# Mutating a nanobody against a GTP-binding protein

The target, a GTP-binding protein or one domain of it: MSNELDKIIKIDDIEGKVYELDNWKPEQGNQVKKYFNEKILELKRDYNKLVDDFKWNKIIFESEITFVPVIGKTYYLYKKENGKKFMSLIEPSSWSKSIKIKFIGSFMQDSRQKWNLIDTKT

The starting nanobody (VHH): EVQLVESGGGLVQPGGSLTLSCAASGFTVSSSLTAWYRQAPGKKRELVAAIFSDGDTAYMDSVKGRFTISRDNAKNSVYLQMNSLRAEDTAVYYCAREGARDPGGLSWGQGTLVTVSS

Structure prediction before any mutation:
Amino acid sequence: MSNELDKIIKIDDIEGKVYELDNWKPEQGNQVKKYFNEKILELKRDYNKLVDDFKWNKIIFESEITFVPVIGKTYYLYKKENGKKFMSLIEPSSWSKSIKIKFIGSFMQDSRQKWNLIDTKT
Amino acid sequence: EVQLVESGGGLVQPGGSLTLSCAASGFTVSSSLTAWYRQAPGKKRELVAAIFSDGDTAYMDSVKGRFTISRDNAKNSVYLQMNSLRAEDTAVYYCAREGARDPGGLSWGQGTLVTVSS
């Protein structure tokens, strides 16, 4: 996985503001402090979601896909013994136990062609 | 239209050899994942060997070292060389291609019977 996303999106300044907010102990203004805590947590969740989505889409678009995906249909990501990854229509139950191929997860492509994780369990 | 036509099945003694052929039309074998499956009576169809578009291969453990999947791009064909055959290899063998003419489908041939018996 490339570190390019980490170079573009830096969270350090947000963490510094979280530390300052945590240590702010006003005699009044607890509601205002609560407001900023909630907003920072929201930003952290959105950032983590963005990072996760990018990581999966980078993996999938760098994998072997020999078919045209249908939007909304489930496809399965696997890793070969040599470390190369591929997408397949073949379900894990038909495939992974009889051949040395590791199931990674199931995914569905949306209308933006973005792959969305469904499940990492068989 | 995608078509897969298997041939080369037959009766063979234990320890013998057979070569199965799969003639493909309607797609290019080098641009698809192609696989051999087999189904023994009363058993679930199982994936035996696969050849990926990049030429990598994968085999089920019980056939590794005995079976070789290969392809001939000029003839648009996929092969399964089966050596050291055993009674447990008795099955109908199917050629299959991923990425059927409708996205998300799997295309199958009609199958060729392999019987390993003394």

The site combines a hydrophobic patch, including target F86, L89, W95 and I99, with polar and charged residues such as S88, E64, K80 and K84. The starting binder meets it mainly through CDR2, helped by CDR3 and the framework. Numbering runs sequentially along each chain and follows no antibody scheme.

Every structure and every shift in binding here comes from computation, not measurement. Each step mutates the reference, the best design so far, and mutations carry forward only if they improve on it.

## Step 1: D54A/D56N

Q: In CDR2, D54 and D56 form salt bridges with target K80 and K84. D56 also hydrogen-bonds to target N82, while D54 lies near the target's like-charged E64. What does neutralizing them with D54A/D56N do?

A: Predicted binding is sharply reduced, and the model cannot place the binder reliably. Attraction to the lysines probably outweighs any repulsion from the glutamate.

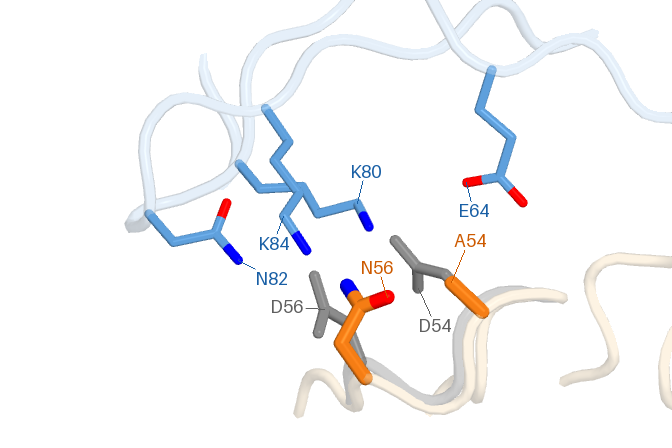
D54A/D56N overlaid on the earlier pose, with old side chains in gray, new ones in orange and target E64, K80, N82 and K84 in blue. Each close-up shows one of several predicted models, with close polar atoms joined by dashes; the text counts only contacts that most of the models share.

## Step 2: F52Y/D54W

Q: F52 in CDR2 rests against target K80, F86, W95 and I101, while D54 pairs with the target lysines. How does F52Y/D54W fare, adding a hydroxyl and trading a charge for a large ring?

A: It comes out far behind in the prediction. No dependable binding arrangement emerges. Crowding or lost salt bridges could be responsible, but this step cannot separate the mutations.

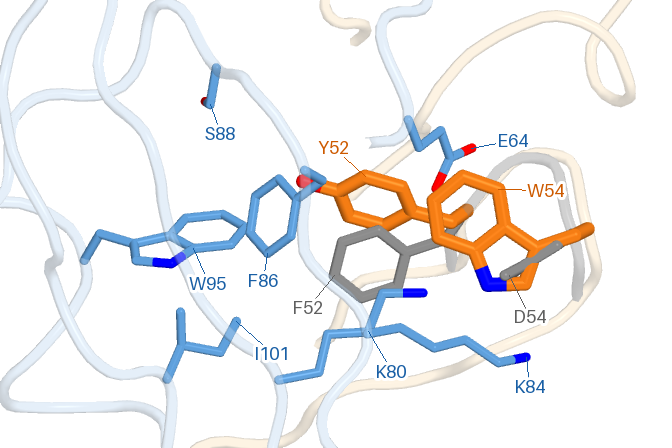
F52Y/D54W overlaid on the earlier pose, near target K80, K84, F86, W95 and I101.

## Step 3: F52E/G99W

Q: Binder F52 lies against the target's aromatic rings, and G99 in CDR3 only grazes target F67 and L89. What follows from F52E/G99W?

A: The variant is much less likely to bind, by the model, and its placement is uncertain. Glutamate plausibly suits the aromatic patch poorly, and tryptophan may not fit where glycine does.

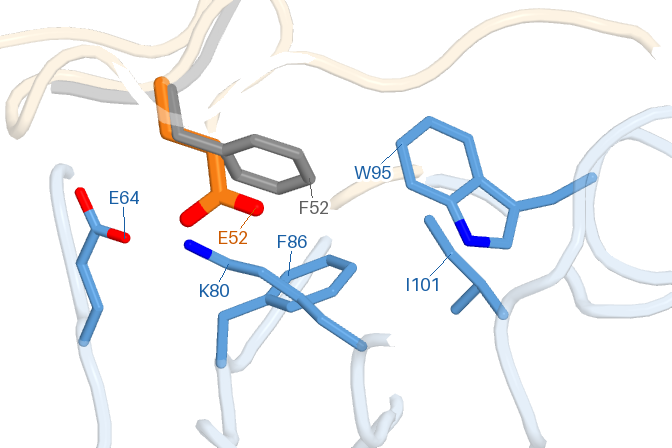
F52E overlaid on the earlier pose, with target E64, K80, F86, W95 and I101.

## Step 4: S31R

Q: S31 in CDR1 makes only glancing contact with target T66. What does the long, positive side chain of S31R bring?

A: The mutation is predicted to diminish binding. The model settles on no clear complex, and serine's faint contact does not explain the loss.

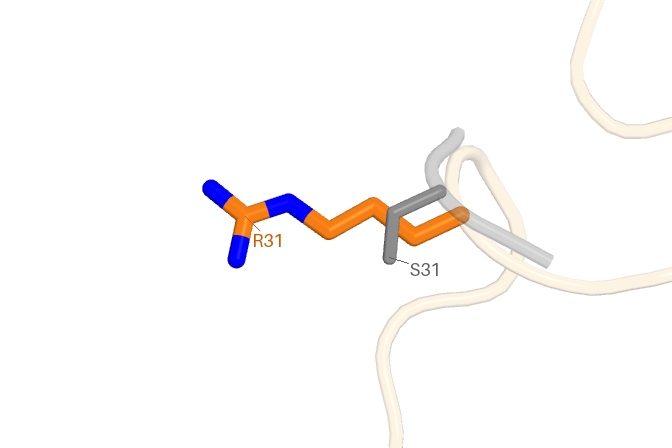
S31R, with no target residue near enough to draw.

## Step 5: E98D/L106F

Q: In CDR3, E98 lies against target S88 and L89, hydrogen-bonding to the former and to the backbone of the latter. Binder L106 has no consistent partner. What happens when E98D/L106F shortens the acid and adds a ring?

A: Predicted binding is improved, and this becomes the reference. D98 keeps the hydrogen bonds, while F106 settles against target L89 and I90. Elsewhere, binder L33 meets target F86, and binder R97 hydrogen-bonds to the backbone of target T66. Binder D54 no longer sits close to target E64 or pairs with K84. The shorter acid may let the loop sit more snugly, and the ring covers hydrophobic surface, but this step alone credits neither.

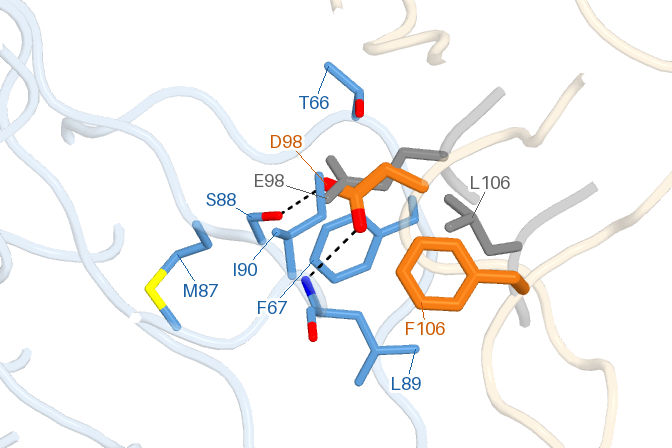
E98D/L106F with target T66, F67, M87, S88, L89 and I90.

## Step 6: F52Y

Q: Binder F52 still nestles among target K80, F86, W95 and I101. What does F52Y, a single added hydroxyl, do by itself?

A: It is predicted to diminish binding greatly, leaving no trustworthy placement. The likely reading is that this pocket lacks either the room or a hydrogen-bond partner for a polar group.

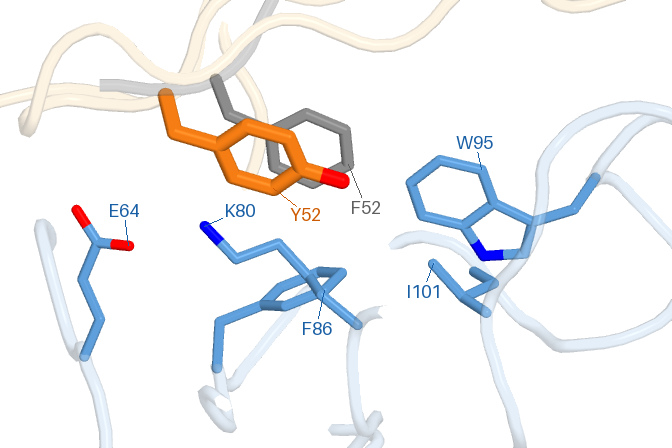
F52Y among target E64, K80, F86, W95 and I101.

## Step 7: D54A

Q: In the reference, binder D54 forms a salt bridge with target K80. How does D54A fare alone?

A: It comes out behind in the prediction. Alanine makes no lasting contact with the target, which suggests that the charge pair contributes to the interface.

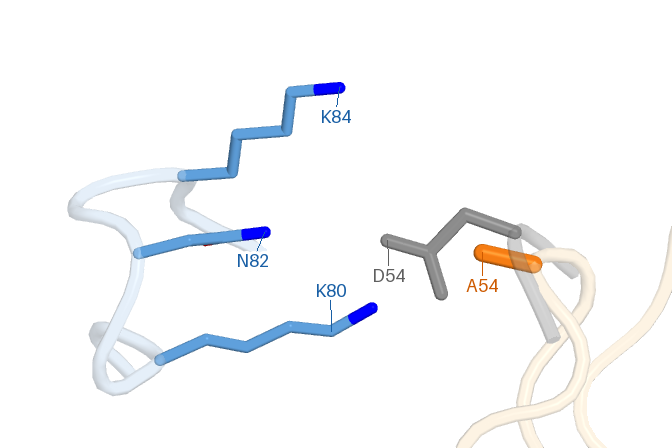
D54A beside target K80, N82 and K84.

## Step 8: Y59S

Q: Y59 in CDR2 brushes target S96 and I99. What comes of shrinking it with Y59S?

A: The variant is more likely to bind, by the model, and becomes the reference. S59 itself hardly reaches target I99, but its framework neighbor M60 now lies against target W95, S96 and I99. Binder F52 loses contact with target I101, and binder D61 loses a hydrogen bond to target S96. The benefit seems indirect: removing the ring may let the methionine reach the hydrophobic patch.

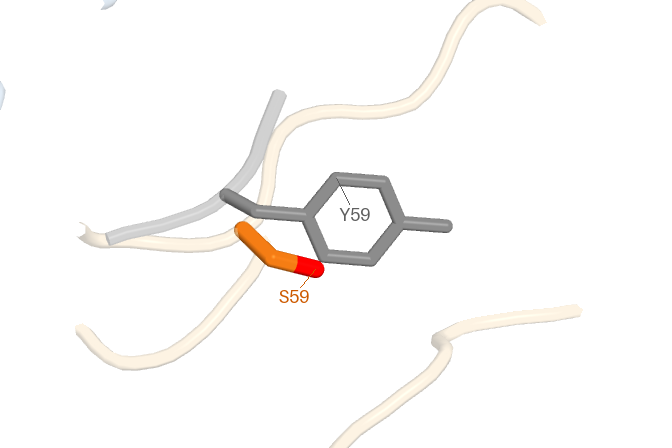
Y59S, with no target residue within drawing range.

## Step 9: F106L

Q: Binder F106 leans on target L89 and I90. What happens when F106L restores the original leucine?

A: Predicted binding is essentially unchanged, so the reference keeps F106. Leucine only skims the same target residues, so the ring's closer packing appears dispensable. This points to E98D as the main contributor in step 5, although the comparison now includes S59.

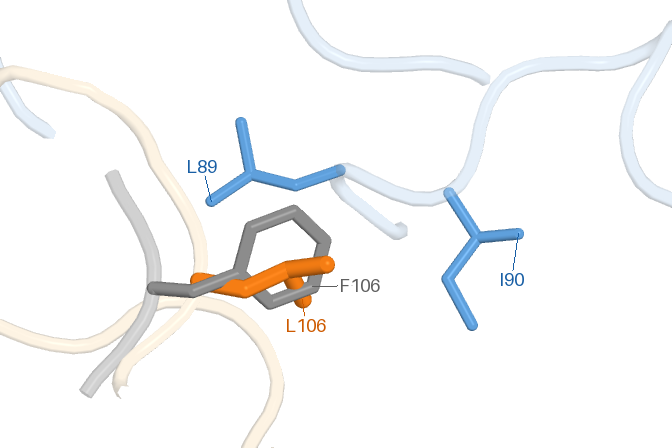
F106L beside target L89 and I90.

## Step 10: F106P

Q: With binder F106 again against target L89 and I90, what does F106P do?

A: Predicted binding is reduced. Proline holds no steady contact, and the interface shifts: binder L47 and A58 reach target I90 and W95 respectively, while binder M60 leaves target I99. Since leucine is tolerated, the cost may come from proline's constrained backbone or from losing even a light hydrophobic touch.

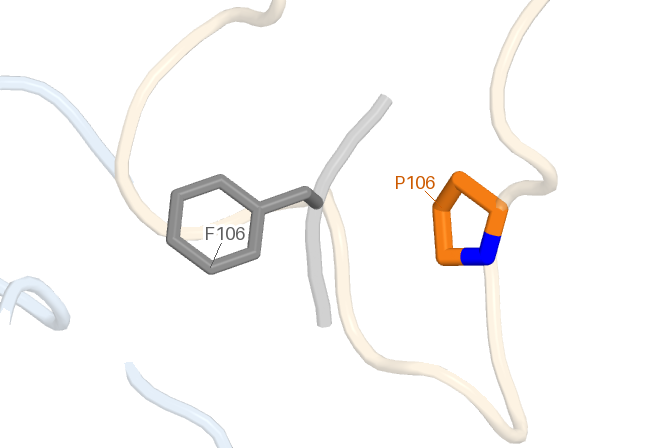
F106P, with the earlier binder overlaid on the new pose and no target residue close enough to show.

## Step 11: S32E/G104Q

Q: S32 in CDR1 grazes target T66, and G104 in CDR3 grazes target K73. How do the longer polar side chains of S32E/G104Q fare?

A: The pair comes out far behind in the prediction. Neither new residue finds a stable partner. Among other shifts, binder F52 loses target W95, and binder D54 regains target K84 but again approaches the like-charged E64. Altered loop shapes may disturb the central packing, though neither mutation can be singled out.

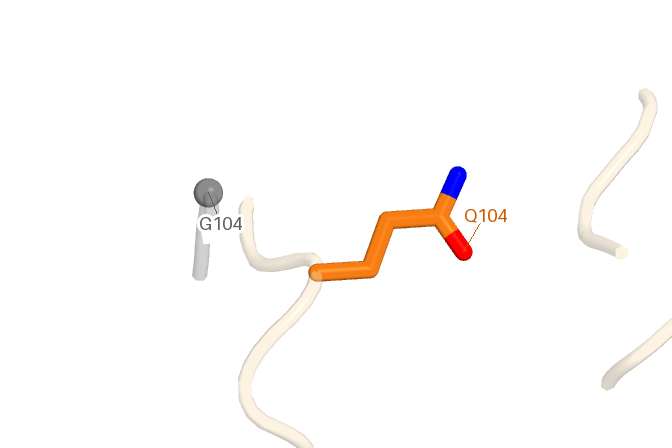
G104Q, with no target residue near enough to appear.

## Step 12: S31R/A100S

Q: Binder S31 lightly touches target T66, and A100 in CDR3 does the same with target V70. What is the effect of S31R/A100S?

A: Predicted binding stays about level, and the reference stands. R31 still only brushes target T66, S100 has no regular contact, and binder F52 regains target I101. Arginine's cost in step 4 therefore seems to depend on context, whether A100S or the mutations adopted since.

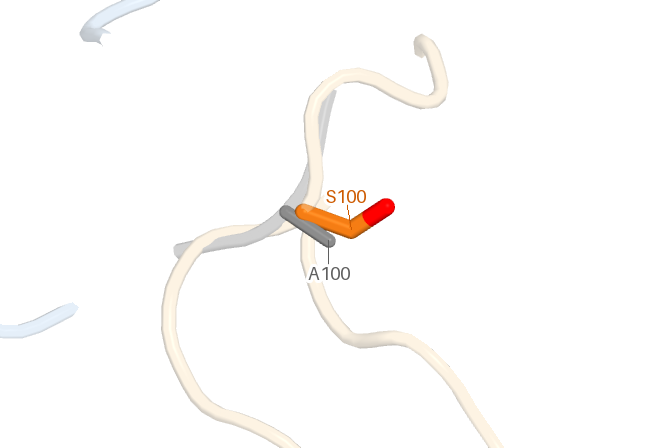
A100S, with no target residue in drawing range.

## Step 13: D54A/D98Q

Q: Binder D54 pairs with target K80, and binder D98 hydrogen-bonds to target S88 and the L89 backbone. What if D54A/D98Q removes both charges?

A: By the model, this design is far less likely to bind, and it has no convincing docked position. D54A alone costs less, so glutamine probably adds to the damage, perhaps because a neutral amide accepts those hydrogen bonds more weakly than a carboxylate.

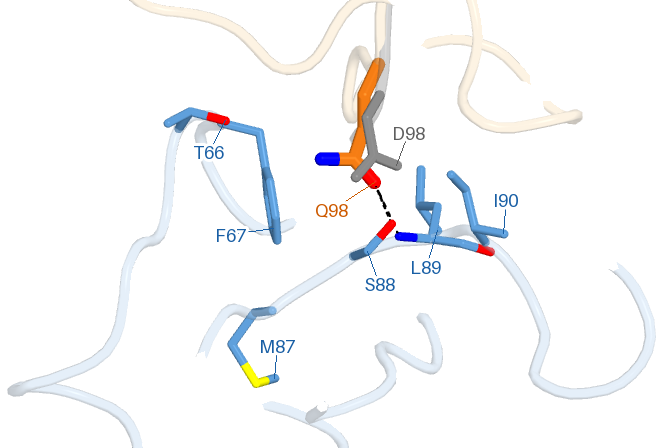
D98Q with target T66, F67, M87, S88, L89 and I90.

## Step 14: L33Y

Q: L33 in CDR1 sits against target F86. What does L33Y do by putting a ring beside that ring?

A: Predicted binding is greatly reduced, and the complex cannot be modelled with confidence. Tyrosine is longer, stiffer and more polar than leucine, so it may not fit the available space.

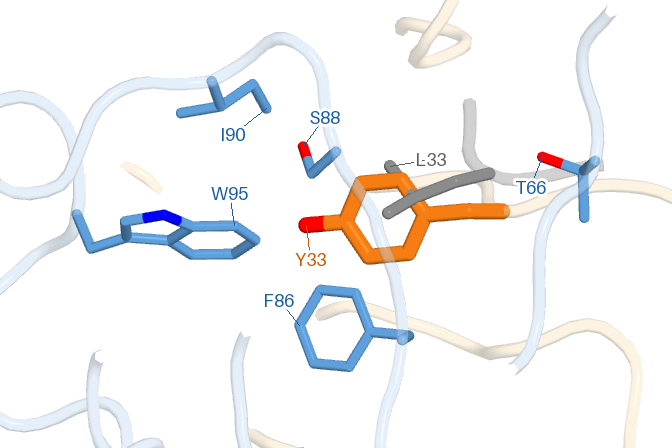
L33Y near target T66, F86, S88, I90 and W95.

## Step 15: S53P/S59Y

Q: In CDR2, S53 hydrogen-bonds to target E64, while S59 just reaches target I99. How does S53P/S59Y compare?

A: Together the mutations are predicted to diminish binding. P53 touches target E64 but cannot donate a hydrogen bond. Y59 makes a backbone hydrogen bond with target S96, yet binder M60 lets go of target W95, S96 and I99. That mirrors step 8 and suggests that tyrosine keeps the methionine away, though proline may share the cost.

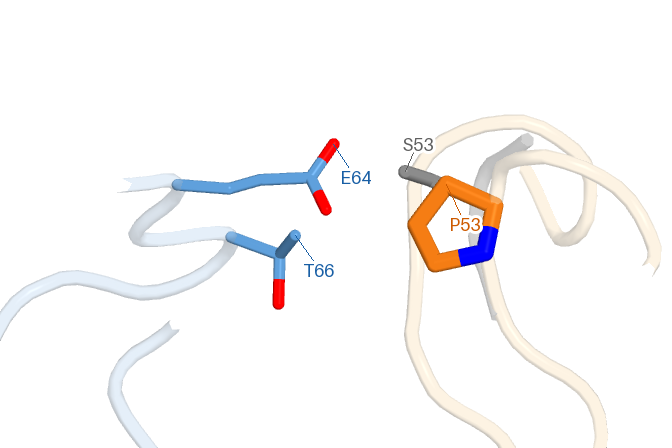
S53P beside target E64 and T66.

## Step 16: S32D/A58L

Q: Binder S32 skims target T66, and A58 in CDR2 rests on target I99. What results from adding charge and bulk with S32D/A58L?

A: The variant falls far behind in the prediction, with no reliable arrangement on the target. Leucine may overfill a space suited to alanine. An acid at binder position 32 may also be unfavorable, as step 11 hints, but it is never tested alone.

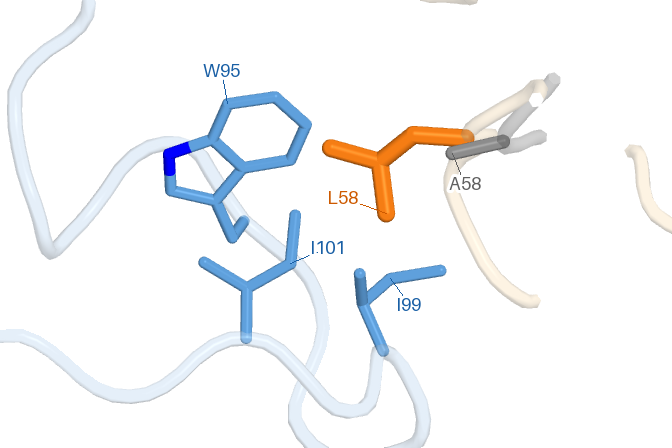
A58L overlaid on the earlier pose, with target W95, I99 and I101.

## The final design

The best design carries Y59S/E98D/L106F: EVQLVESGGGLVQPGGSLTLSCAASGFTVSSSLTAWYRQAPGKKRELVAAIFSDGDTASMDSVKGRFTISRDNAKNSVYLQMNSLRAEDTAVYYCARDGARDPGGFSWGQGTLVTVSS

It comes out far ahead of the starting nanobody in the prediction, and its interface is modelled with moderate confidence.

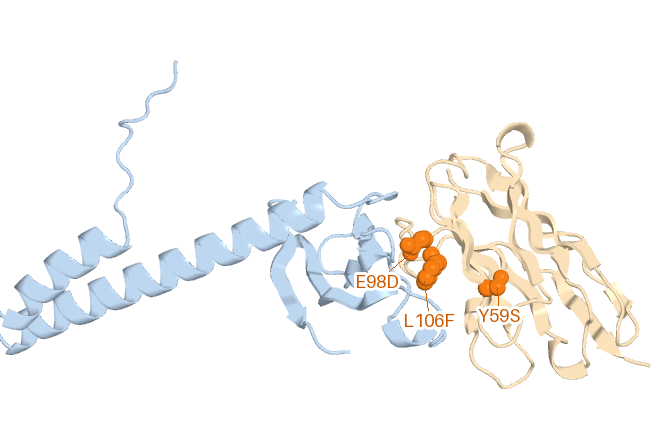
The whole final complex, with the target in pale blue, the binder in pale orange and the Y59S/E98D/L106F side chains as orange spheres.

## What this target wants from a binder

The predictions favor close-fitting hydrophobic side chains over target F86, W95 and I99, supplied by binder L33, L47, A50, F52, A58 and M60. Phenylalanine at 52 and leucine at 33 are each strongly preferred to tyrosine. Serine is preferred at binder position 59, apparently because it lets M60 join this patch.

Around that core, the predictions favor matched polar partners. Binder D54 and D56 pair with target K80, binder S53 hydrogen-bonds to target E64, and an acid at binder position 98, probably best as aspartate, engages target S88 and the L89 backbone. At binder position 106, phenylalanine and leucine serve about equally, while proline does less well.

The model disfavors removing the binder's interface acids or adding bulk and polarity to its hydrophobic core. Longer or charged side chains at the lightly touching binder positions 31, 32, 99 and 104 bring no predicted gain, although most are tested only alongside another mutation.